# Substitutions in a minibinder against a HicB family antitoxin

The target was a bacterial HicB family antitoxin, part of a toxin-antitoxin system. Its site comprised β-strands, adjoining loops and a helical surface, mixing acidic and hydrophobic side chains.

Target sequence: MLKYKEYIGNNIEYDAEGKIFTGEVLGLRTVLTFQGRTPEEVETSFKETIDLYIEMCKQDDVSPERPYSGKFNVRIPPELHREIALQASAEKMSINDWAIKAFEKAVQ

Starting 67-residue binder: SMREEVIKVARKARRIYSQVRESGSITEEQRRELRELVEWIEENGFKVRREDPDGRRIYLIAFPLRQ

This is the structural model for those sequences.
Amino acid sequence: MLKYKEYIGNNIEYDAEGKIFTGEVLGLRTVLTFQGRTPEEVETSFKETIDLYIEMCKQDDVSPERPYSGKFNVRIPPELHREIALQASAEKMSINDWAIKAFEKAVQ
Amino acid sequence: SMREEVIKVARKARRIYSQVRESGSITEEQRRELRELVEWIEENGFKVRREDPDGRRIYLIAFPLRQ
Repeated sequence: MLKYKEYIGNNIEYDAEGKIFTGEVLGLRTVLTFQGRTPEEVETSFKETIDLYIEMCKQDDVSPERPYSGKFNVRIPPELHREIALQASAEKMSINDWAIKAFEKAVQ
Repeated sequence: SMREEVIKVARKARRIYSQVRESGSITEEQRRELRELVEWIEENGFKVRREDPDGRRIYLIAFPLRQ
């Protein structure tokens, strides 16, 4: 996993036909990819594609997308919602904090 | 998802650019294939921007069009 500024690069795959490694920037609707034949080239390409993306956004007078804001919506069965609310109340925590604990356990 | 398909196409374009860089020239078939890949991406809700800031690497970035 690569990190540069707020962006994350991952899913690096070897492409035998091109004899290169290719990867993608995660968590954006915009598609950013990067590539290289060596680890150093891969990391350089990752940083350069991000800097280019930011510059293109600036030229277009738009804010670059931020990856994974930490906010997302879920839709759950009403019965599960009630159980979560009751358990969070019993543990004297918010539903949000309860969910964070559950997610942390699930992803380890 | 459409984003995942666009990523696959973008990786294929990166493969072609790598082959062109290695050979030092672009064939008519490679040029046609790149054009078709870019056209596919743009037909599926993106705007492709391509940059070659150092003359050594080509970056292809696909911006989603507003819906």

All structures and outcomes reported here came from computational prediction, and no affinity was measured. Each variant was compared with its parent, the best design at that point. Substitutions were always in the binder, and target residues are identified as such.

## Arg3 to Met and Pro64 to Tyr

Changing Arg3 to Met and Pro64 to Tyr was predicted to impair binding severely. Arg3, in the first helix, had formed a salt bridge with target Glu24 and hydrogen bonds to the target backbone at Val25 and Leu28. Pro64, in the second strand, had rested against target Arg29 and Thr30. The variant could not be placed reliably, leaving its contacts unknown.

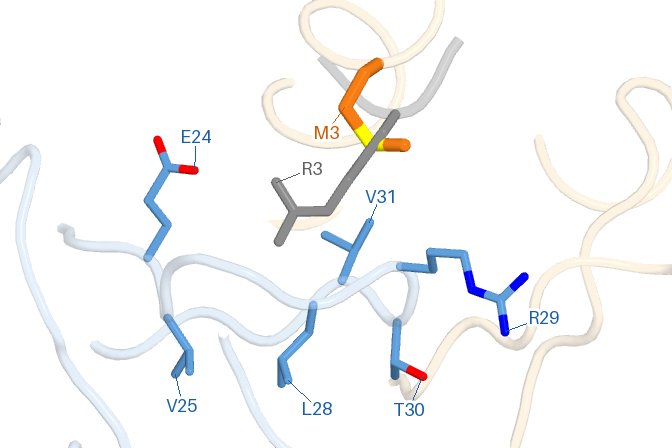
Arg3 to Met, with the old side chain in gray, the new one in orange and target residues, including Glu24, Val25 and Leu28, in blue. Only one of the repeated predictions is pictured each time, with dashes for its possible hydrogen bonds; the text follows the consensus of the predictions, so the two can differ.

## Ile7 to Lys and Tyr59 to Ser

Ile7 to Lys with Tyr59 to Ser greatly impaired predicted binding. Lys7 kept the helix's contacts with target Glu24 and Val31 and added a salt bridge to the former. On the second strand, Tyr59 had covered target Glu48, Thr49 and Leu52, whereas serine reached only the leucine. Lost packing may have outweighed the new charge pair.

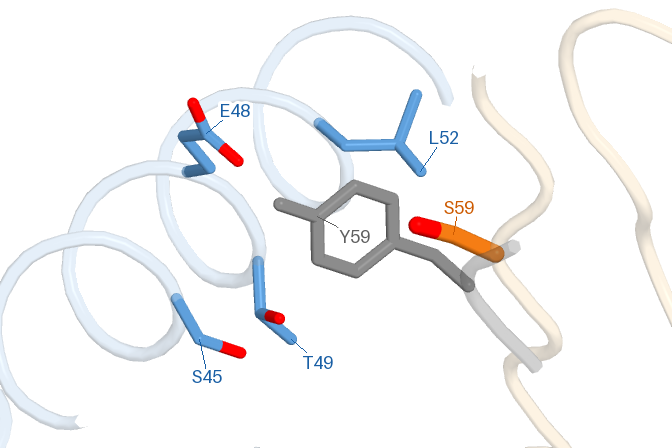
Tyr59 to Ser beside target Glu48, Thr49 and Leu52.

## Arg11 to Gln and Pro64 to Tyr

The combination of Arg11 to Gln and Pro64 to Tyr was predicted to impair binding sharply. From the first helix, Arg11 had hydrogen-bonded to target Asn11 and Thr22 and paired with target Glu24. Shorter, neutral glutamine probably could not sustain this network, but no dependable model of the complex emerged, and Tyr64 may also have contributed.

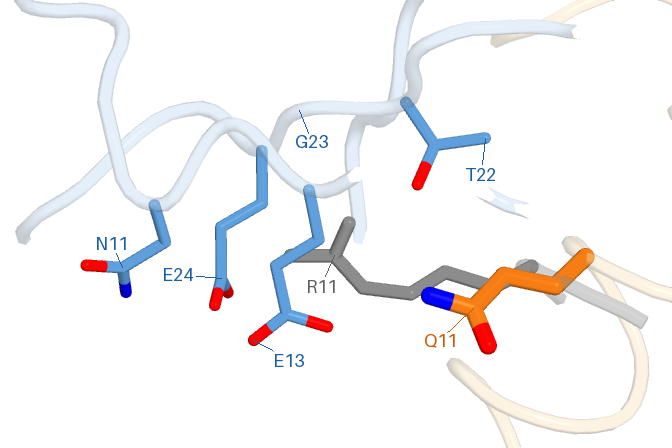
Arg11 to Gln with target Asn11, Glu13, Thr22 and Glu24.

## Leu65 to Val

Leu65 to Val left predicted binding essentially unchanged and was not retained. Neither side chain at this loop position consistently touched the target.

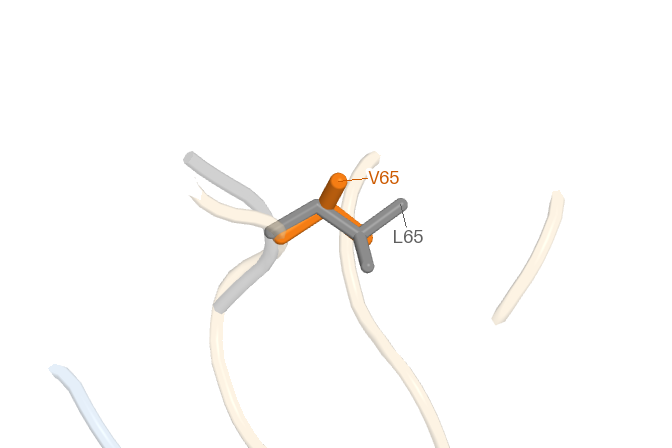
Leu65 to Val, with no target residue near enough to show.

## Ile7 to Arg and Arg15 to Tyr

Together, Ile7 to Arg and Arg15 to Tyr were predicted to impair binding greatly. Arg7 gained a salt bridge with target Glu24. Further along the helix, Tyr15 exchanged salt bridges with target Asp15 and Glu17 for contact with target Gly18, suggesting that this acidic patch favored a positive partner.

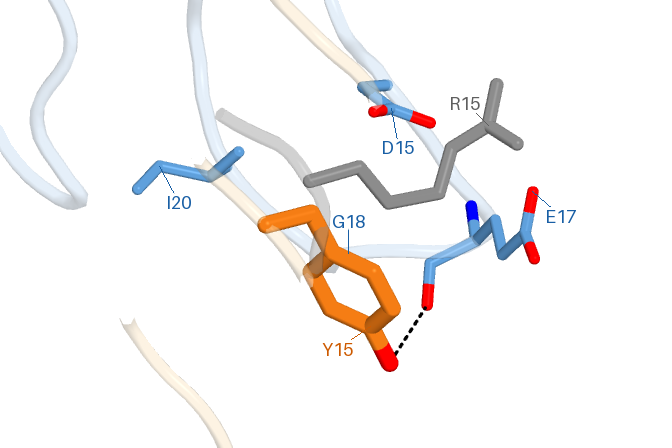
Arg15 to Tyr near target Asp15, Glu17 and Gly18.

## Ala10 to Lys and Arg15 to Val

With Ala10 to Lys and Arg15 to Val, predicted binding was severely impaired. Ala10 had only grazed target Val31 and Thr33, while lysine packed against and hydrogen-bonded to both. Val15, however, could not replace the salt bridges to target Asp15 and Glu17, plausibly the larger effect.

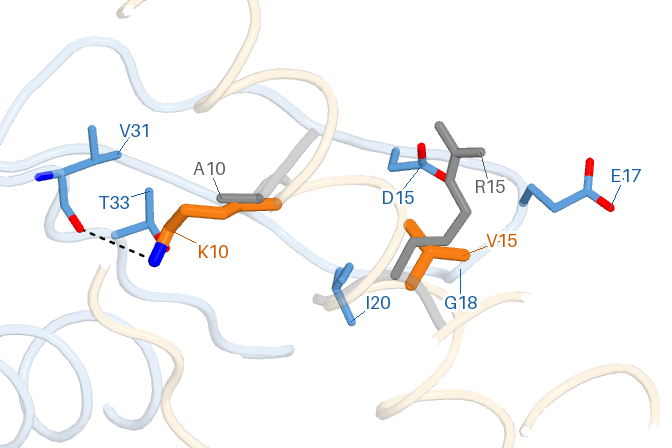
Arg15 to Val and Ala10 to Lys with target Asp15, Glu17, Val31 and Thr33.

## Ile7 to Asn and Ala62 to His

Ile7 to Asn plus Ala62 to His was predicted to impair binding heavily. Ile7 had lain against target Glu24 and Val31, and Ala62 had joined the second strand to target Val31 through a backbone hydrogen bond. Added polarity or bulk may have disturbed this region, although the variant's placement was too uncertain to tell.

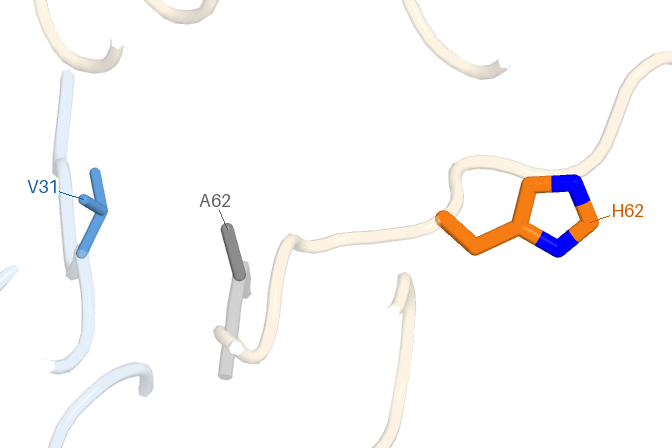
Ala62 to His beside target Val31, with the variant superimposed on the parent's pose.

## Arg3 to Met and Tyr59 to Arg

Arg3 to Met combined with Tyr59 to Arg was predicted to impair binding. Met3 traded arginine's polar bonds for packing against target Arg29 and Val31. Arg59 formed a salt bridge with target Glu48 and still met target Leu52, but lost target Thr49. A flexible chain may have covered this helix less well than a ring, though neither substitution was isolated.

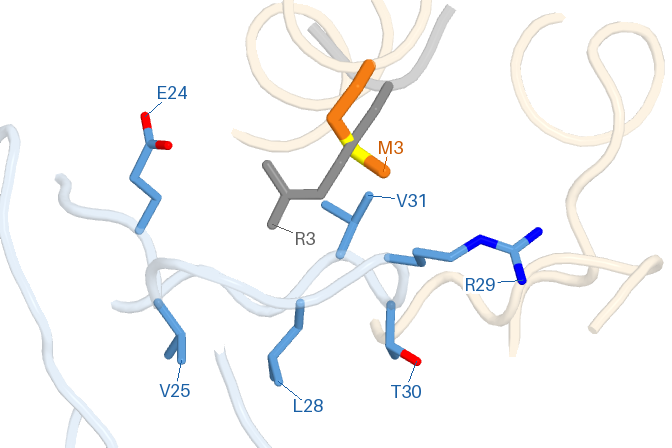
Arg3 to Met near target Glu24, Arg29 and Val31.

## Arg3 to Asp

Arg3 to Asp made little difference to predicted binding and was not kept. Aspartate held no steady target contact, while binder Arg14 gained hydrogen bonds to target Ser45 and Thr49. The bonds of Arg3 thus appeared dispensable, or at least open to compensation.

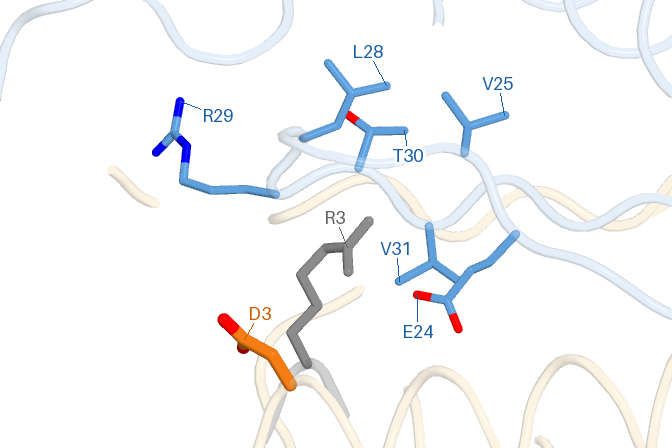
Arg3 to Asp with target Glu24, Val25 and Leu28.

## Tyr59 to Phe and Leu60 to Phe

After Tyr59 to Phe and Leu60 to Phe, predicted binding was about the same, so the parent stayed. Phe59 lost the hydrogen bond to target Glu48 but preserved packing against target Glu48, Thr49 and Leu52. Position 60 remained peripheral. Alongside the serine and arginine variants, this suggested that the ring at position 59 mattered more than its hydroxyl.

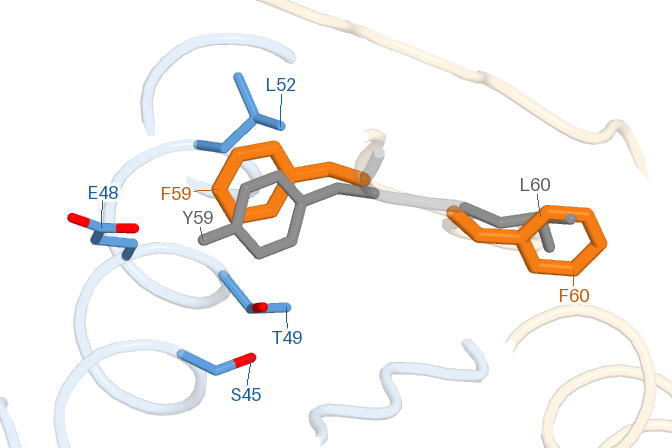
Tyr59 to Phe and Leu60 to Phe with target Glu48, Thr49 and Leu52.

## Arg57 to Leu

Arg57 to Leu was predicted to improve binding, and this variant became the parent. The loop residue gave up a salt bridge with target Glu48 and only brushed target Gln35. Elsewhere, binder Arg21 paired with target Glu41, and binder Tyr59 reached target Met56. Leucine's own contacts did not explain the gain, which may have reflected a small shift of the interface.

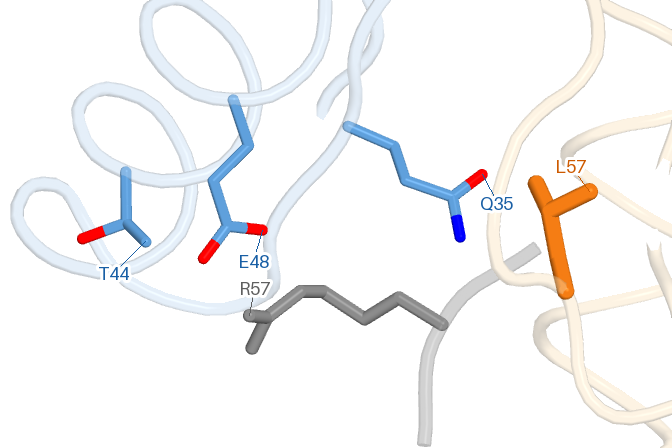
Arg57 to Leu near target Gln35, Thr44 and Glu48.

## Ala10 to Gln and Arg14 to His

Adding Ala10 to Gln and Arg14 to His improved predicted binding, and both were carried forward. Gln10 reached further from the helix than alanine, packing against target Val31 and Thr33 and hydrogen-bonding to the latter. His14 lost arginine's bond to the backbone of target Thr33 but kept one to its side chain, and lay against target Thr22 and Gln35. Binder Ser18 also gained hydrogen bonds to target Arg37. The pair may have fitted the polar strand surface better, but their contributions were not separated.

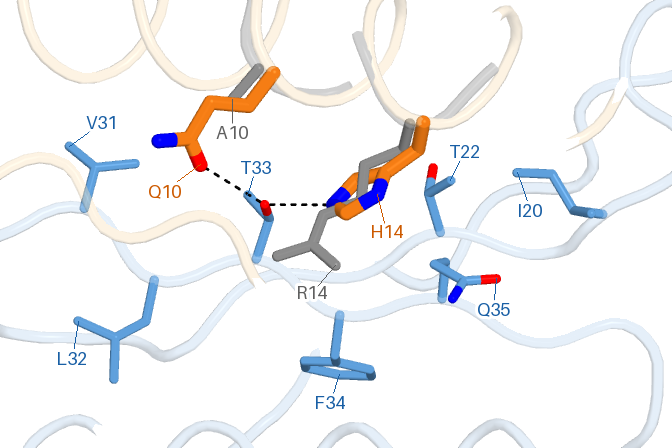
Arg14 to His and Ala10 to Gln with target Thr22, Val31, Thr33 and Gln35.

## Arg3 to Tyr and Phe63 to Ile

Arg3 to Tyr with Phe63 to Ile was predicted to be roughly neutral and was not adopted. Tyr3 replaced the salt bridge to target Glu24 with a hydrogen bond and touched target Val31. On the second strand, Ile63 retained target Met56 but lost target Thr30 and Tyr53. Either both positions were tolerant or their effects cancelled.

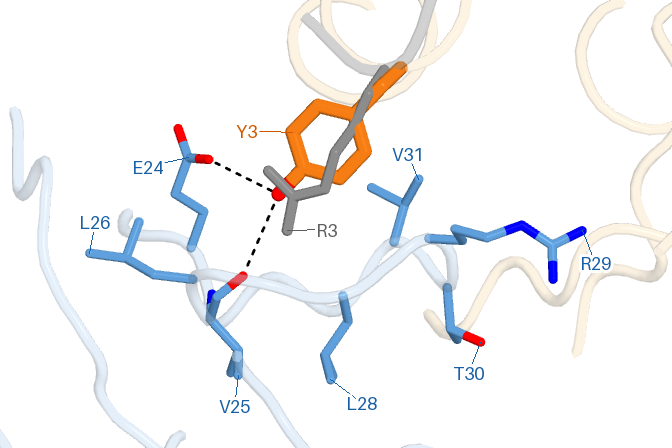
Arg3 to Tyr beside target Glu24, Val25 and Val31.

## Arg56 to Lys and Gln67 to Trp

Changing Arg56 to Lys and Gln67 to Trp had no clear effect on predicted binding, and the parent was retained. The original loop residues had only skimmed target Gln35 and Arg29, respectively, and their replacements made no lasting contact.

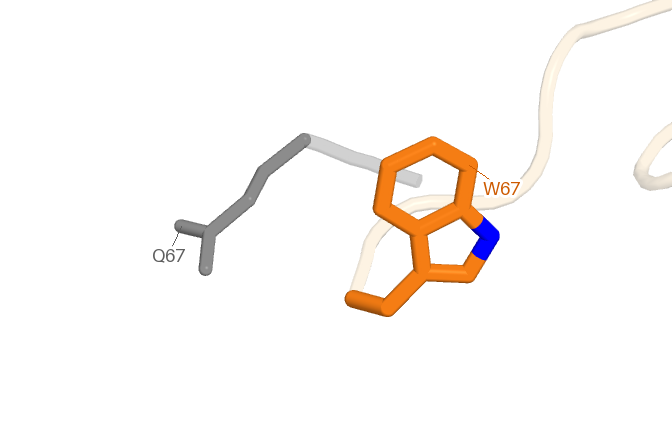
Gln67 to Trp, with the parent superimposed on the variant's pose and no target residue close enough to draw.

## Gln10 to Lys

Gln10 to Lys was predicted to impair binding. Lysine preserved the packing against target Val31 and Thr33 and the hydrogen bond to the latter, so its own contacts did not account for the decline. Neighboring binder Arg11 lost its salt bridge with target Glu24, perhaps disturbed by the added positive charge.

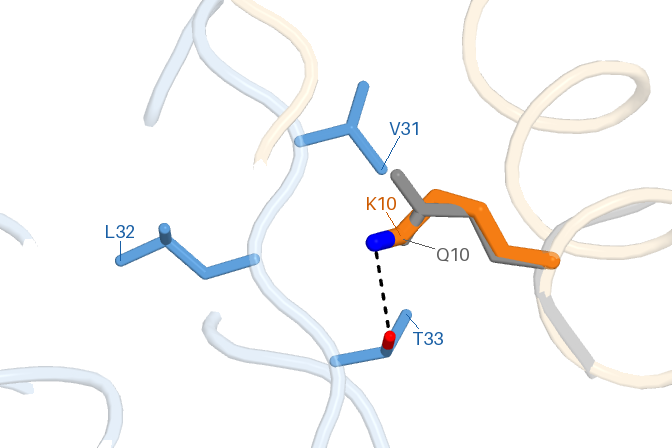
Gln10 to Lys with target Val31, Leu32 and Thr33.

## His14 to Trp and Arg15 to Tyr

His14 to Trp together with Arg15 to Tyr strongly impaired predicted binding. Trp14 rested against target Ile20 and Gln35 without the hydrogen bond to target Thr33. Tyr15 again forfeited the salt bridges to target Asp15 and Glu17, and binder Arg11 lost its own to target Glu24. The added aromatic bulk apparently could not replace these polar interactions.

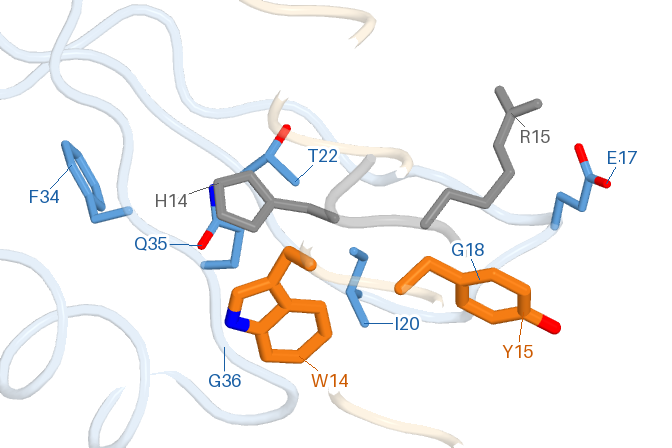
His14 to Trp and Arg15 to Tyr near target Glu17, Gly18, Ile20 and Gln35.

## Lys47 to Arg

Lys47 to Arg left predicted binding much as it was and was not kept. On the first strand, arginine reached target Asp60, whereas lysine had lacked a steady partner. The new salt bridge may have added little because binder Arg49 already paired with that aspartate.

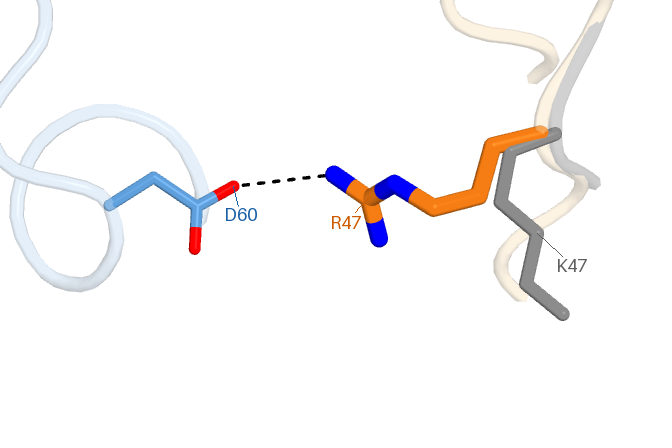
Lys47 to Arg beside target Asp60.

## The design carrying Ala10 to Gln, Arg14 to His and Arg57 to Leu

The best design combined Ala10 to Gln, Arg14 to His and Arg57 to Leu. Its interface was modelled with confidence, and its predicted binding was greatly improved over the start.

Final sequence: SMREEVIKVQRKAHRIYSQVRESGSITEEQRRELRELVEWIEENGFKVRREDPDGRLIYLIAFPLRQ

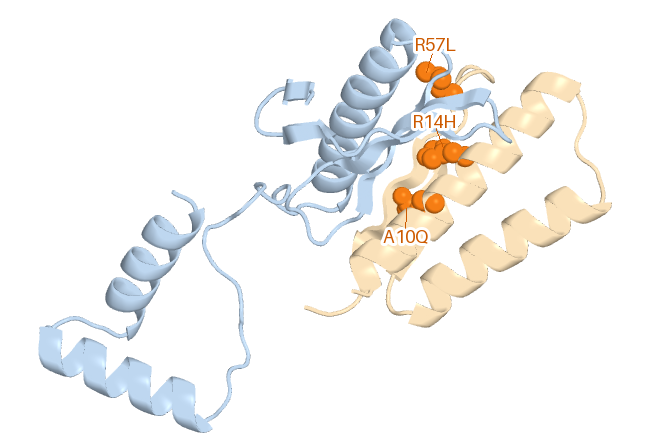
The whole final complex, with the target in pale blue, the binder in pale orange and the substituted side chains as orange spheres.

Along the binder's first helix, the predictions favored arginines at positions 11 and 15, facing target Glu13, Asp15, Glu17 and Glu24. Every variant lacking either fared far worse, although each carried a second substitution. Near target Thr33, they favored the moderately sized hydrogen-bonding pair Gln10 and His14.

On the second strand, the preferred designs had an aromatic ring at position 59 over target Thr49 and Leu52, and hydrophobic residues at positions 61 and 63 against target Met56. They also kept Pro64 and the small Ala62, whose backbone bonded to target Val31.

The predictions disfavored lysine at position 10 and, on evidence from paired substitutions only, polar or charged replacements for Ile7, tryptophan at position 14 and bulky residues at positions 62 and 64. Position 3 and loop positions 56, 65 and 67 appeared more tolerant. Extra salt bridges were no dependable route to better predicted binding.